Q: The target is a phasin protein from an unclassified Marinobacterium: MFQDMTKLFEQSVESFQELAKVQQEMLQRITNQQIEYTQQCIQATMNQANSLQGLKSPEEFIEAQKEYTQRLEAALKAAAEQNMKTVQNAQEEIQKIASQSMGGK

The starting design is an 82-residue minibinder: SEFIIIAFFYVMAQLEFTFIIGIMLLTYLLSMVDDNGEDKLKDKLIEAMEKIDKEFQKAKKKLVELLDKLIDEDDEDDDDDD

Backbone model:
Amino acid sequence: MFQDMTKLFEQSVESFQELAKVQQEMLQRITNQQIEYTQQCIQATMNQANSLQGLKSPEEFIEAQKEYTQRLEAALKAAAEQNMKTVQNAQEEIQKIASQSMGGK
Amino acid sequence: SEFIIIAFFYVMAQLEFTFIIGIMLLTYLLSMVDDNGEDKLKDKLIEAMEKIDKEFQKAKKKLVELLDKLIDEDDEDDDDDD
């Protein structure tokens, strides 16, 4: 009986350590993605500001803003998709860890 | 000339909005990273936020210089009747 409780405790500690690792990896990926997204947005906005120097007509500005908006939208969609994928992968790993703990050794 | 001035302030607003949202999200993540004891990630995030702040300050300065240049050219064209 005491050996069984010790073994269950050790398995619980191992499962907790695996869950903590999944969470840490998820935070790393989300953080890196947010850093990159923020830098991309600032750079894209500065590039748009630079285009004001050569601007000859309102039509040129409207086209430049359309391209800028499309670029920001594409970057936002890519970042959101990557973050959703990161969360989904973490959820799948958590389910695997839970199944291994229930199904035994 | 009016459309250029309007366009300039619109881009200025976009720059400010992008920076504010970006820094707010990174600060929120910094709180989460600090709670999880990820020291390497915390240091990387702080360094990235400092770099982003420097890039933003450079962008604002350059944008103001561009506006001053555009206004000076406009005034010269108006006064050049002689």

How does it sit?

A: Two binder helices lie along a mostly helical target surface. The first runs from Phe3, against target Pro58, to Asn36, at target Gln23. After a loop containing Glu38, the second runs back from Leu41, on target Leu27, to Leu66, on target Gln53. All structures and outcomes here are computed, not measured, with each edit's effect inferred from a prediction model's score for the interface.

Q: What about histidine in place of Phe3, phenylalanine in place of Val11 and serine in place of Leu29? These first-helix residues touch target Leu55, Ser57 and Pro58; Ala49; and Ile30 and Gln34, respectively.

A: The candidate ranks worse and has no reliable pose, so no single edit can be blamed.

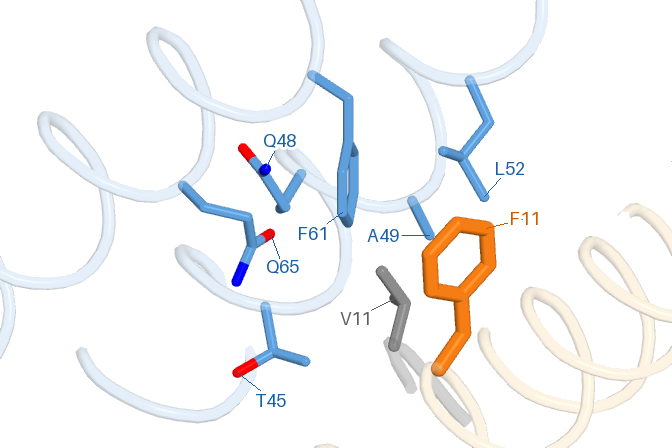
Phenylalanine in place of Val11, overlaid on the earlier pose near target Ala49, Leu52 and Phe61, with the old side chain gray, the new orange and the target blue. Dashes in these pictures mark polar contacts in a single prediction; some don't hold up in repeat predictions, and the text doesn't count them.

Q: And arginine in place of Leu25, which only grazes target Gln34 from the first helix?

A: This scores above the start and becomes the best design so far. Arg25 hydrogen-bonds to Gln34 and lies against target Tyr37. Its length and charged tip probably suit this polar patch.

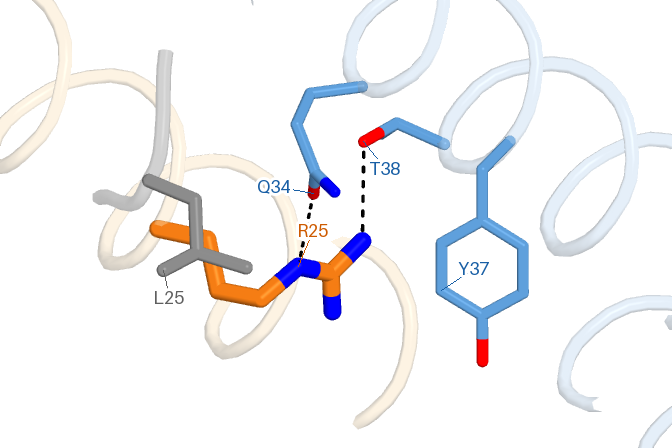
Arginine in place of Leu25, with target Gln34, Tyr37 and Thr38.

Q: Next are tryptophan in place of Val33, serine in place of Glu55 and isoleucine in place of Leu70. Val33 touches target Leu27; in the second helix, Glu55 brushes target Gln39 and Leu70 meets target Leu52.

A: The modelled interaction gets weaker. Trp33 reaches target Gln24, Leu27, Gln28 and Thr31, but Ser55 and Ile70 make no lasting contact, and binder Asn36 loses its hold. The large ring may crowd its neighbours.

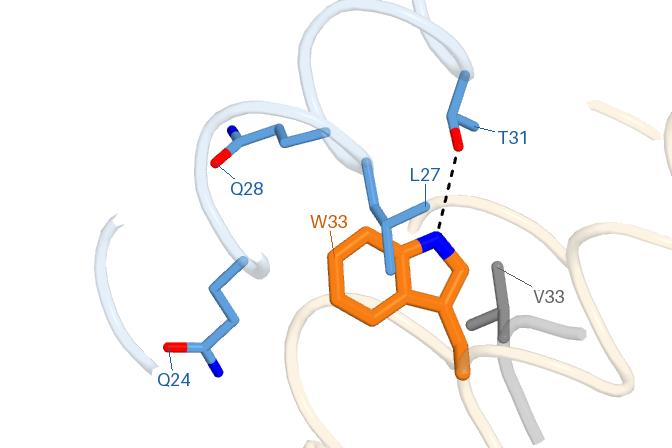
Tryptophan in place of Val33, with target Gln24, Leu27, Gln28 and Thr31.

Q: What of isoleucine in place of Tyr10, phenylalanine in place of Gln14 and methionine in place of Leu29? Tyr10 rests on target Phe61 and Gln65, Gln14 hydrogen-bonds to Gln65 and touches target Tyr68, and Leu29 meets target Thr31 and Gln34.

A: It ranks far worse, with no dependable pose. Disturbing both partners of Gln65 may be the cause.

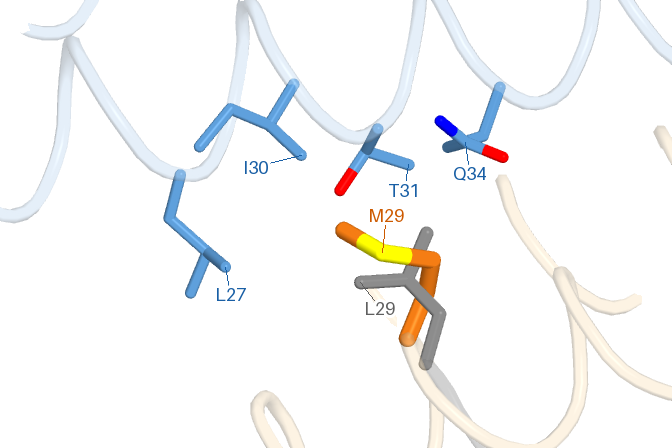
Methionine in place of Leu29, overlaid on the earlier pose near target Ile30, Thr31 and Gln34.

Q: Suppose proline in place of Phe3, which covers target Leu55, Ser57 and Pro58, and glutamine in place of Glu55, at the edge of target Gln39?

A: That is inferior by the score. Pro3 loses steady contact, Gln55 only skims target Ile42 and Gln43, and binder Tyr10 leaves target Phe61. The missing aromatic ring is a plausible reason.

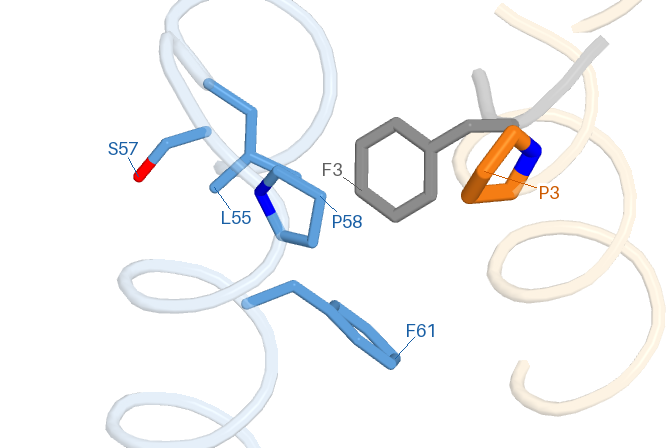
Proline in place of Phe3, with target Leu55, Ser57, Pro58 and Phe61.

Q: How about leucine in place of Tyr10, on target Phe61 and Gln65, with serine in place of Ile52, on target Thr38 and Gln39?

A: It scores far below the best design so far, and its placement is uncertain. Each helix gives up a sizeable packing side chain, and either loss could matter.

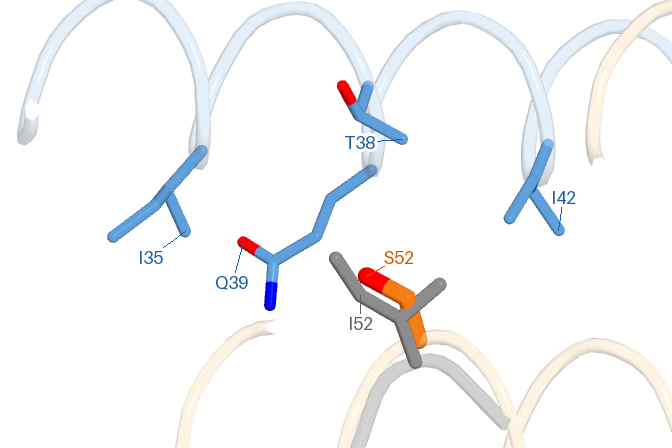
Serine in place of Ile52, overlaid on the earlier pose near target Thr38, Gln39 and Ile42.

Q: Consider glutamine in place of Val11 and leucine in place of Thr18. Val11 now touches target Ala49, Leu52 and Phe61; Thr18 touches target Cys41 and Ile42 and hydrogen-bonds to Thr45.

A: The candidate is predicted to bind more weakly. Gln11 shifts to target Thr45 and Gln48, and Leu18 keeps only Cys41. A polar group probably fits the greasy patch poorly, and leucine cannot replace threonine's hydrogen bond.

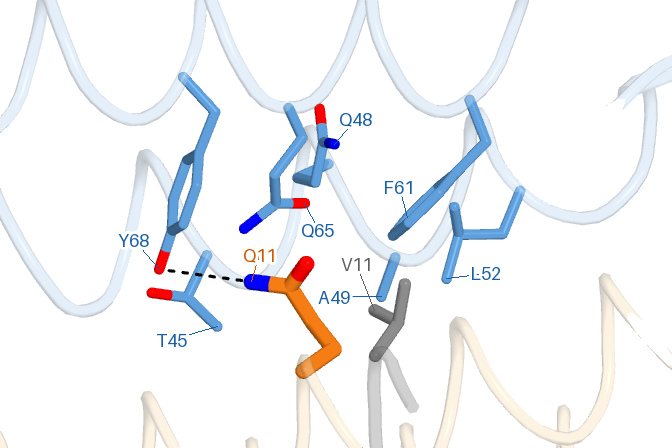
Glutamine in place of Val11, with target Thr45, Gln48, Ala49, Leu52 and Phe61.

Q: At the first helix's two ends, what about lysine in place of Ile4 and leucine in place of Asn36? Ile4 has no stable contact; Asn36 hydrogen-bonds to target Gln23 and touches Leu27.

A: The modelled interaction gets stronger, and both edits carry forward. Lys4 hydrogen-bonds to the backbone of target Gln53 and Leu55, while Leu36 lies against Gln23 and Leu27. Lysine likely suits the exposed carbonyls where a target helix ends, though the credit cannot be divided.

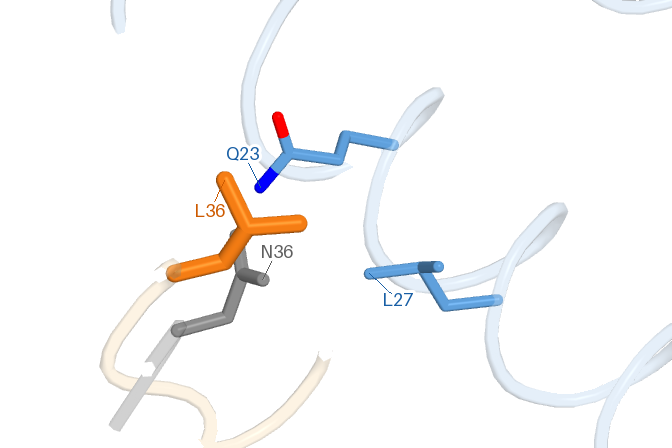
Leucine in place of Asn36, with target Gln23 and Leu27.

Q: And methionine in place of Leu66, which meets target Ala49, Leu52 and Gln53?

A: It ranks about the same and is not kept. Met66 retains only Gln53, but gains elsewhere, including binder Phe8 on target Leu52, may compensate.

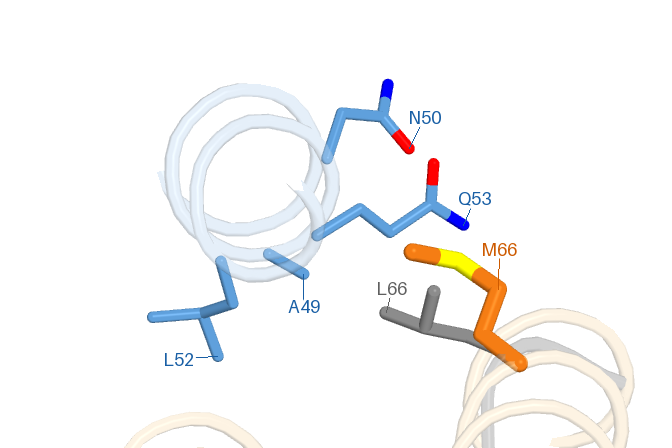
Methionine in place of Leu66, with target Ala49, Leu52 and Gln53.

Q: What happens with valine in place of Gln14, which hydrogen-bonds to target Gln65 and touches Tyr68?

A: It ranks worse. Val14 keeps Tyr68 but cannot make the hydrogen bond, and binder Val11 slips off target Leu52 and Phe61. In this setting, those losses probably explain the drop.

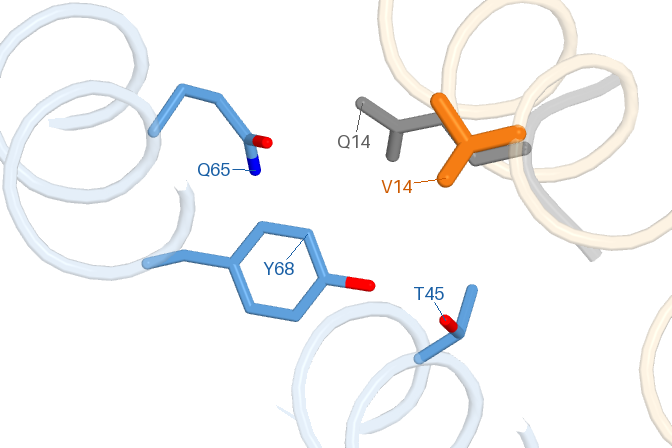
Valine in place of Gln14, with target Thr45, Gln65 and Tyr68.

Q: And alanine in place of Phe3, which spans target Leu55 through Pro58?

A: Predicted binding is weaker. Ala3 holds no contact, and binder Val11 loses target Phe61. This lone edit suggests the large ring anchors the helix's end.

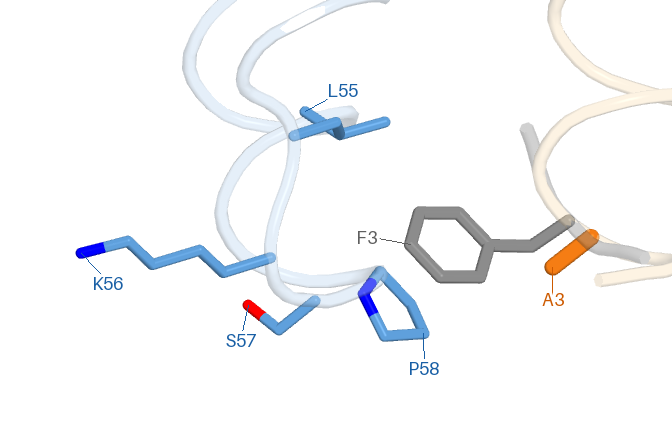
Alanine in place of Phe3, with target Leu55, Lys56, Ser57 and Pro58.

Q: What if alanine in place of Phe3, on that same stretch, comes with arginine in place of Val64, a second-helix residue without steady contact?

A: This also scores below the best design so far. Neither new residue engages the target, so Arg64 apparently cannot make up for the ring.

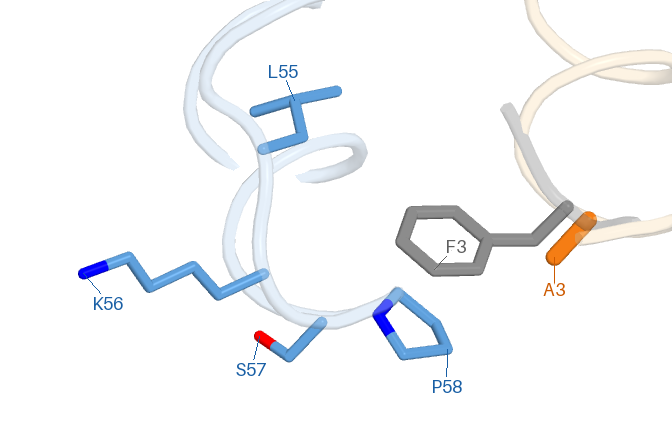
Alanine in place of Phe3, beside target Leu55 through Pro58.

Q: Next come arginine in place of Lys4, which bonds to the backbone of target Gln53 and Leu55, and isoleucine in place of Ala48, on target Ile35.

A: The pair is inferior by the score. Arg4 keeps only the Gln53 bond. Ile48 still touches Ile35, but binder Leu26 and Leu45 lose it, suggesting the extra bulk pushes them away.

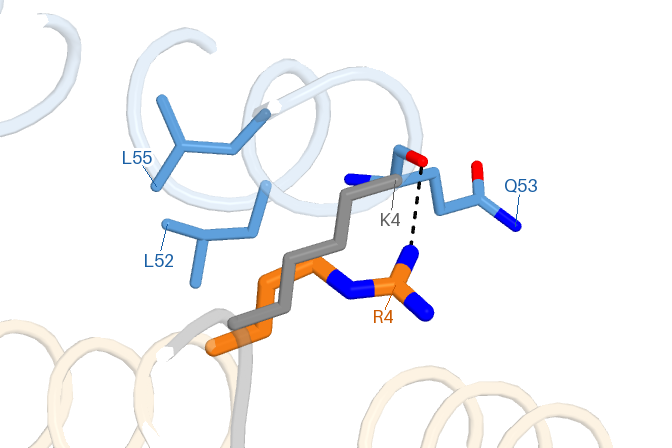
Arginine in place of Lys4, with target Leu52, Gln53 and Leu55.

Q: What about alanine in place of Leu26, on target Gln34 and Ile35, and phenylalanine in place of Leu66, on target Ala49, Leu52 and Gln53?

A: The modelled interaction gets far weaker. Ala26 loses contact, Phe66 keeps only Gln53, and binder Lys4, Thr18 and Leu45 each give up an interaction. Methionine had the same reduced reach at position 66 without penalty, so a gap at 26 or the ring's bulk seems the likelier cause.

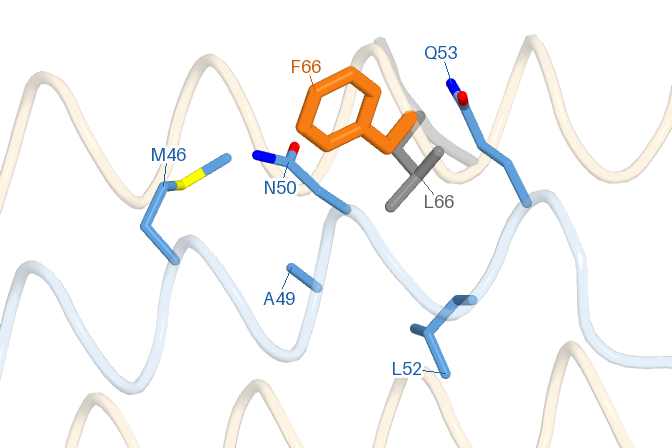
Phenylalanine in place of Leu66, with target Ala49, Leu52 and Gln53.

Q: And phenylalanine in place of Leu29, which touches target Thr31 and Gln34?

A: The ranking is essentially unchanged, and leucine stays. Phe29 moves onto target Ile30, apparently an even trade.

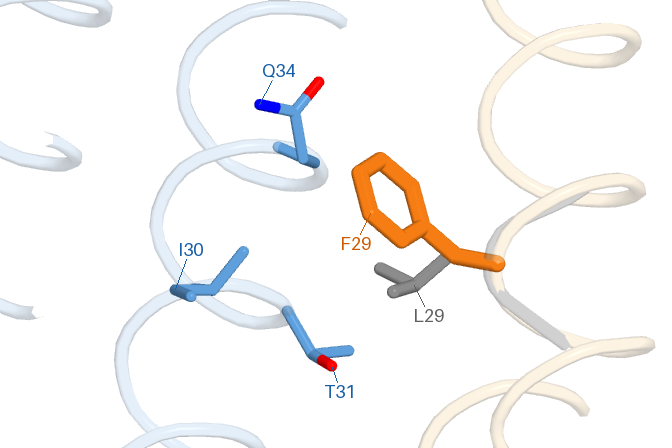
Phenylalanine in place of Leu29, with target Ile30, Thr31 and Gln34.

Q: How about leucine in place of Val11, on target Ala49, Leu52 and Phe61, with alanine in place of Leu70, which just brushes target Gln53?

A: This is predicted to bind more tightly and becomes the best design so far. Leu11 spans target Thr45, Gln48, Ala49, Leu52 and Tyr68, while Ala70 sits clear. Binder Phe3 and Lys4 shift from target Leu55 toward Phe61. Leucine probably fills the hollow better, though it is not tested alone.

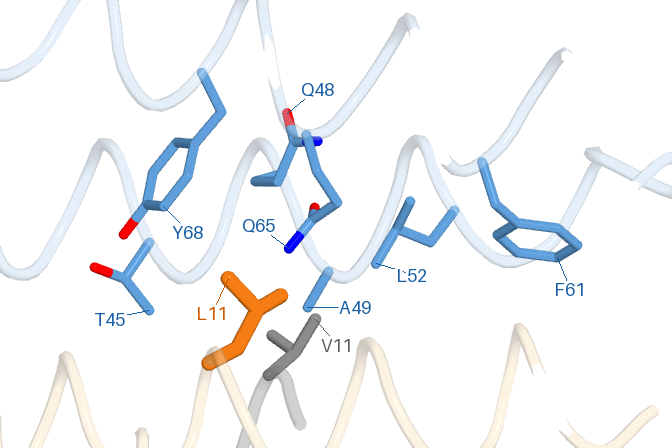
Leucine in place of Val11, with target Ala49, Leu52, Phe61 and Tyr68.

Q: Now take valine in place of Gln14, leucine in place of Glu38 and isoleucine in place of Leu45. Gln14 currently touches target Tyr68 and Leu72, the loop's Glu38 hydrogen-bonds to target Gln24, and Leu45 meets target Thr31 and Ile35.

A: It is superior by the score, and all three carry forward. Val14 keeps both partners, Leu38 rests on Gln24, and Ile45 retains Thr31. New hydrogen bonds join binder Glu55 to target Gln39 and binder Ala7's backbone to target Gln65. Gln14 had already lost its Gln65 bond, which may be why valine is now acceptable.

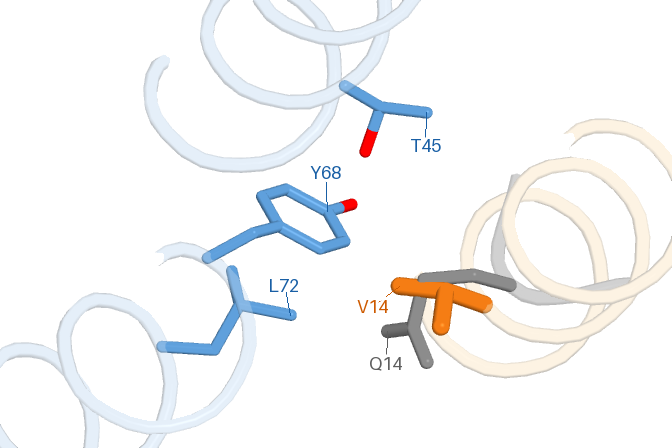
Valine in place of Gln14, with target Thr45, Tyr68 and Leu72.

Q: What of arginine in place of Lys4, which bonds to target Gln53's backbone and touches Phe61, and phenylalanine in place of Leu15, on target Ile42?

A: It ranks far worse. Arg4 only skims target Leu52, Gln53 and Leu55. Phe15 adds target Thr45, but binder Phe3, Leu26 and Glu55 each lose a partner. Larger side chains may unseat the helices.

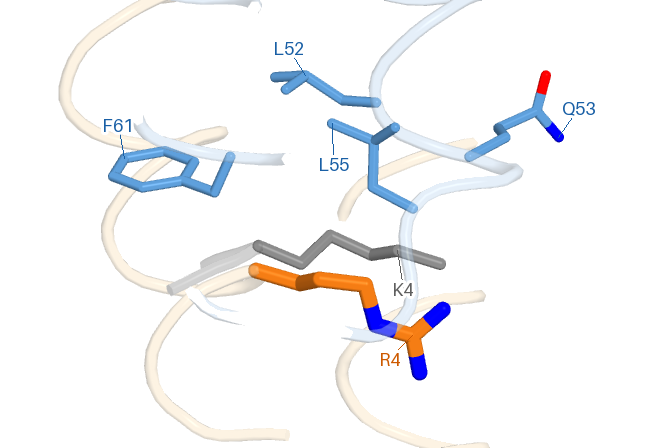
Arginine in place of Lys4, with target Leu52, Gln53, Leu55 and Phe61.

Q: Which design is best overall?

A: The one carrying Lys4, Leu11, Val14, Arg25, Leu36, Leu38, Ile45 and Ala70. It ranks far better than the start, with a confidently predicted interface: SEFKIIAFFYLMAVLEFTFIIGIMRLTYLLSMVDDLGLDKLKDKIIEAMEKIDKEFQKAKKKLVELLDKAIDEDDEDDDDDD

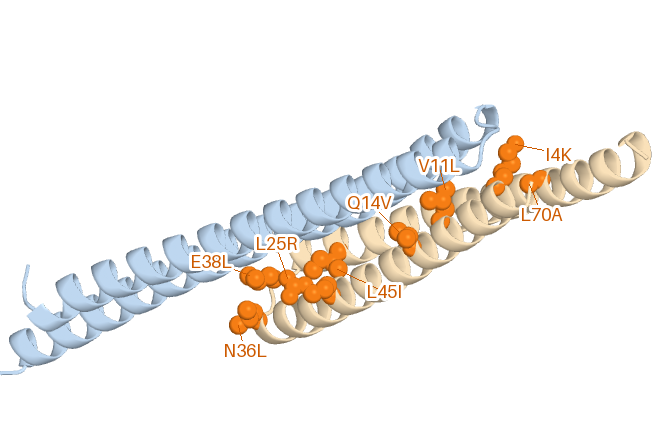
The final complex, with the target pale blue, the binder pale orange and side chains that differ from the start as orange spheres.

Q: What does this target want from a binder?

A: The predictions favor an aromatic ring at binder position 3, against target Pro58 and Phe61, and lysine at 4, reaching target Gln53's backbone. They favor leucine at 11, between target Ala49, Leu52 and Tyr68, and arginine at 25, beside target Gln34. Valine suits 14 only in the later setting. Along the target's middle, binder Thr18, Leu26, Ala48 and Ile52 appear worth keeping, as does Tyr10 near target Tyr68, though that evidence comes from combined edits. Positions 29 and 66 tolerate some hydrophobic substitution.

They disfavor shrinking Phe3 and, less certainly, arginine at 4, a polar residue at 11, or added bulk at 15, 33 and 48. An edit that adds contacts of its own can still rank worse when other residues lose theirs.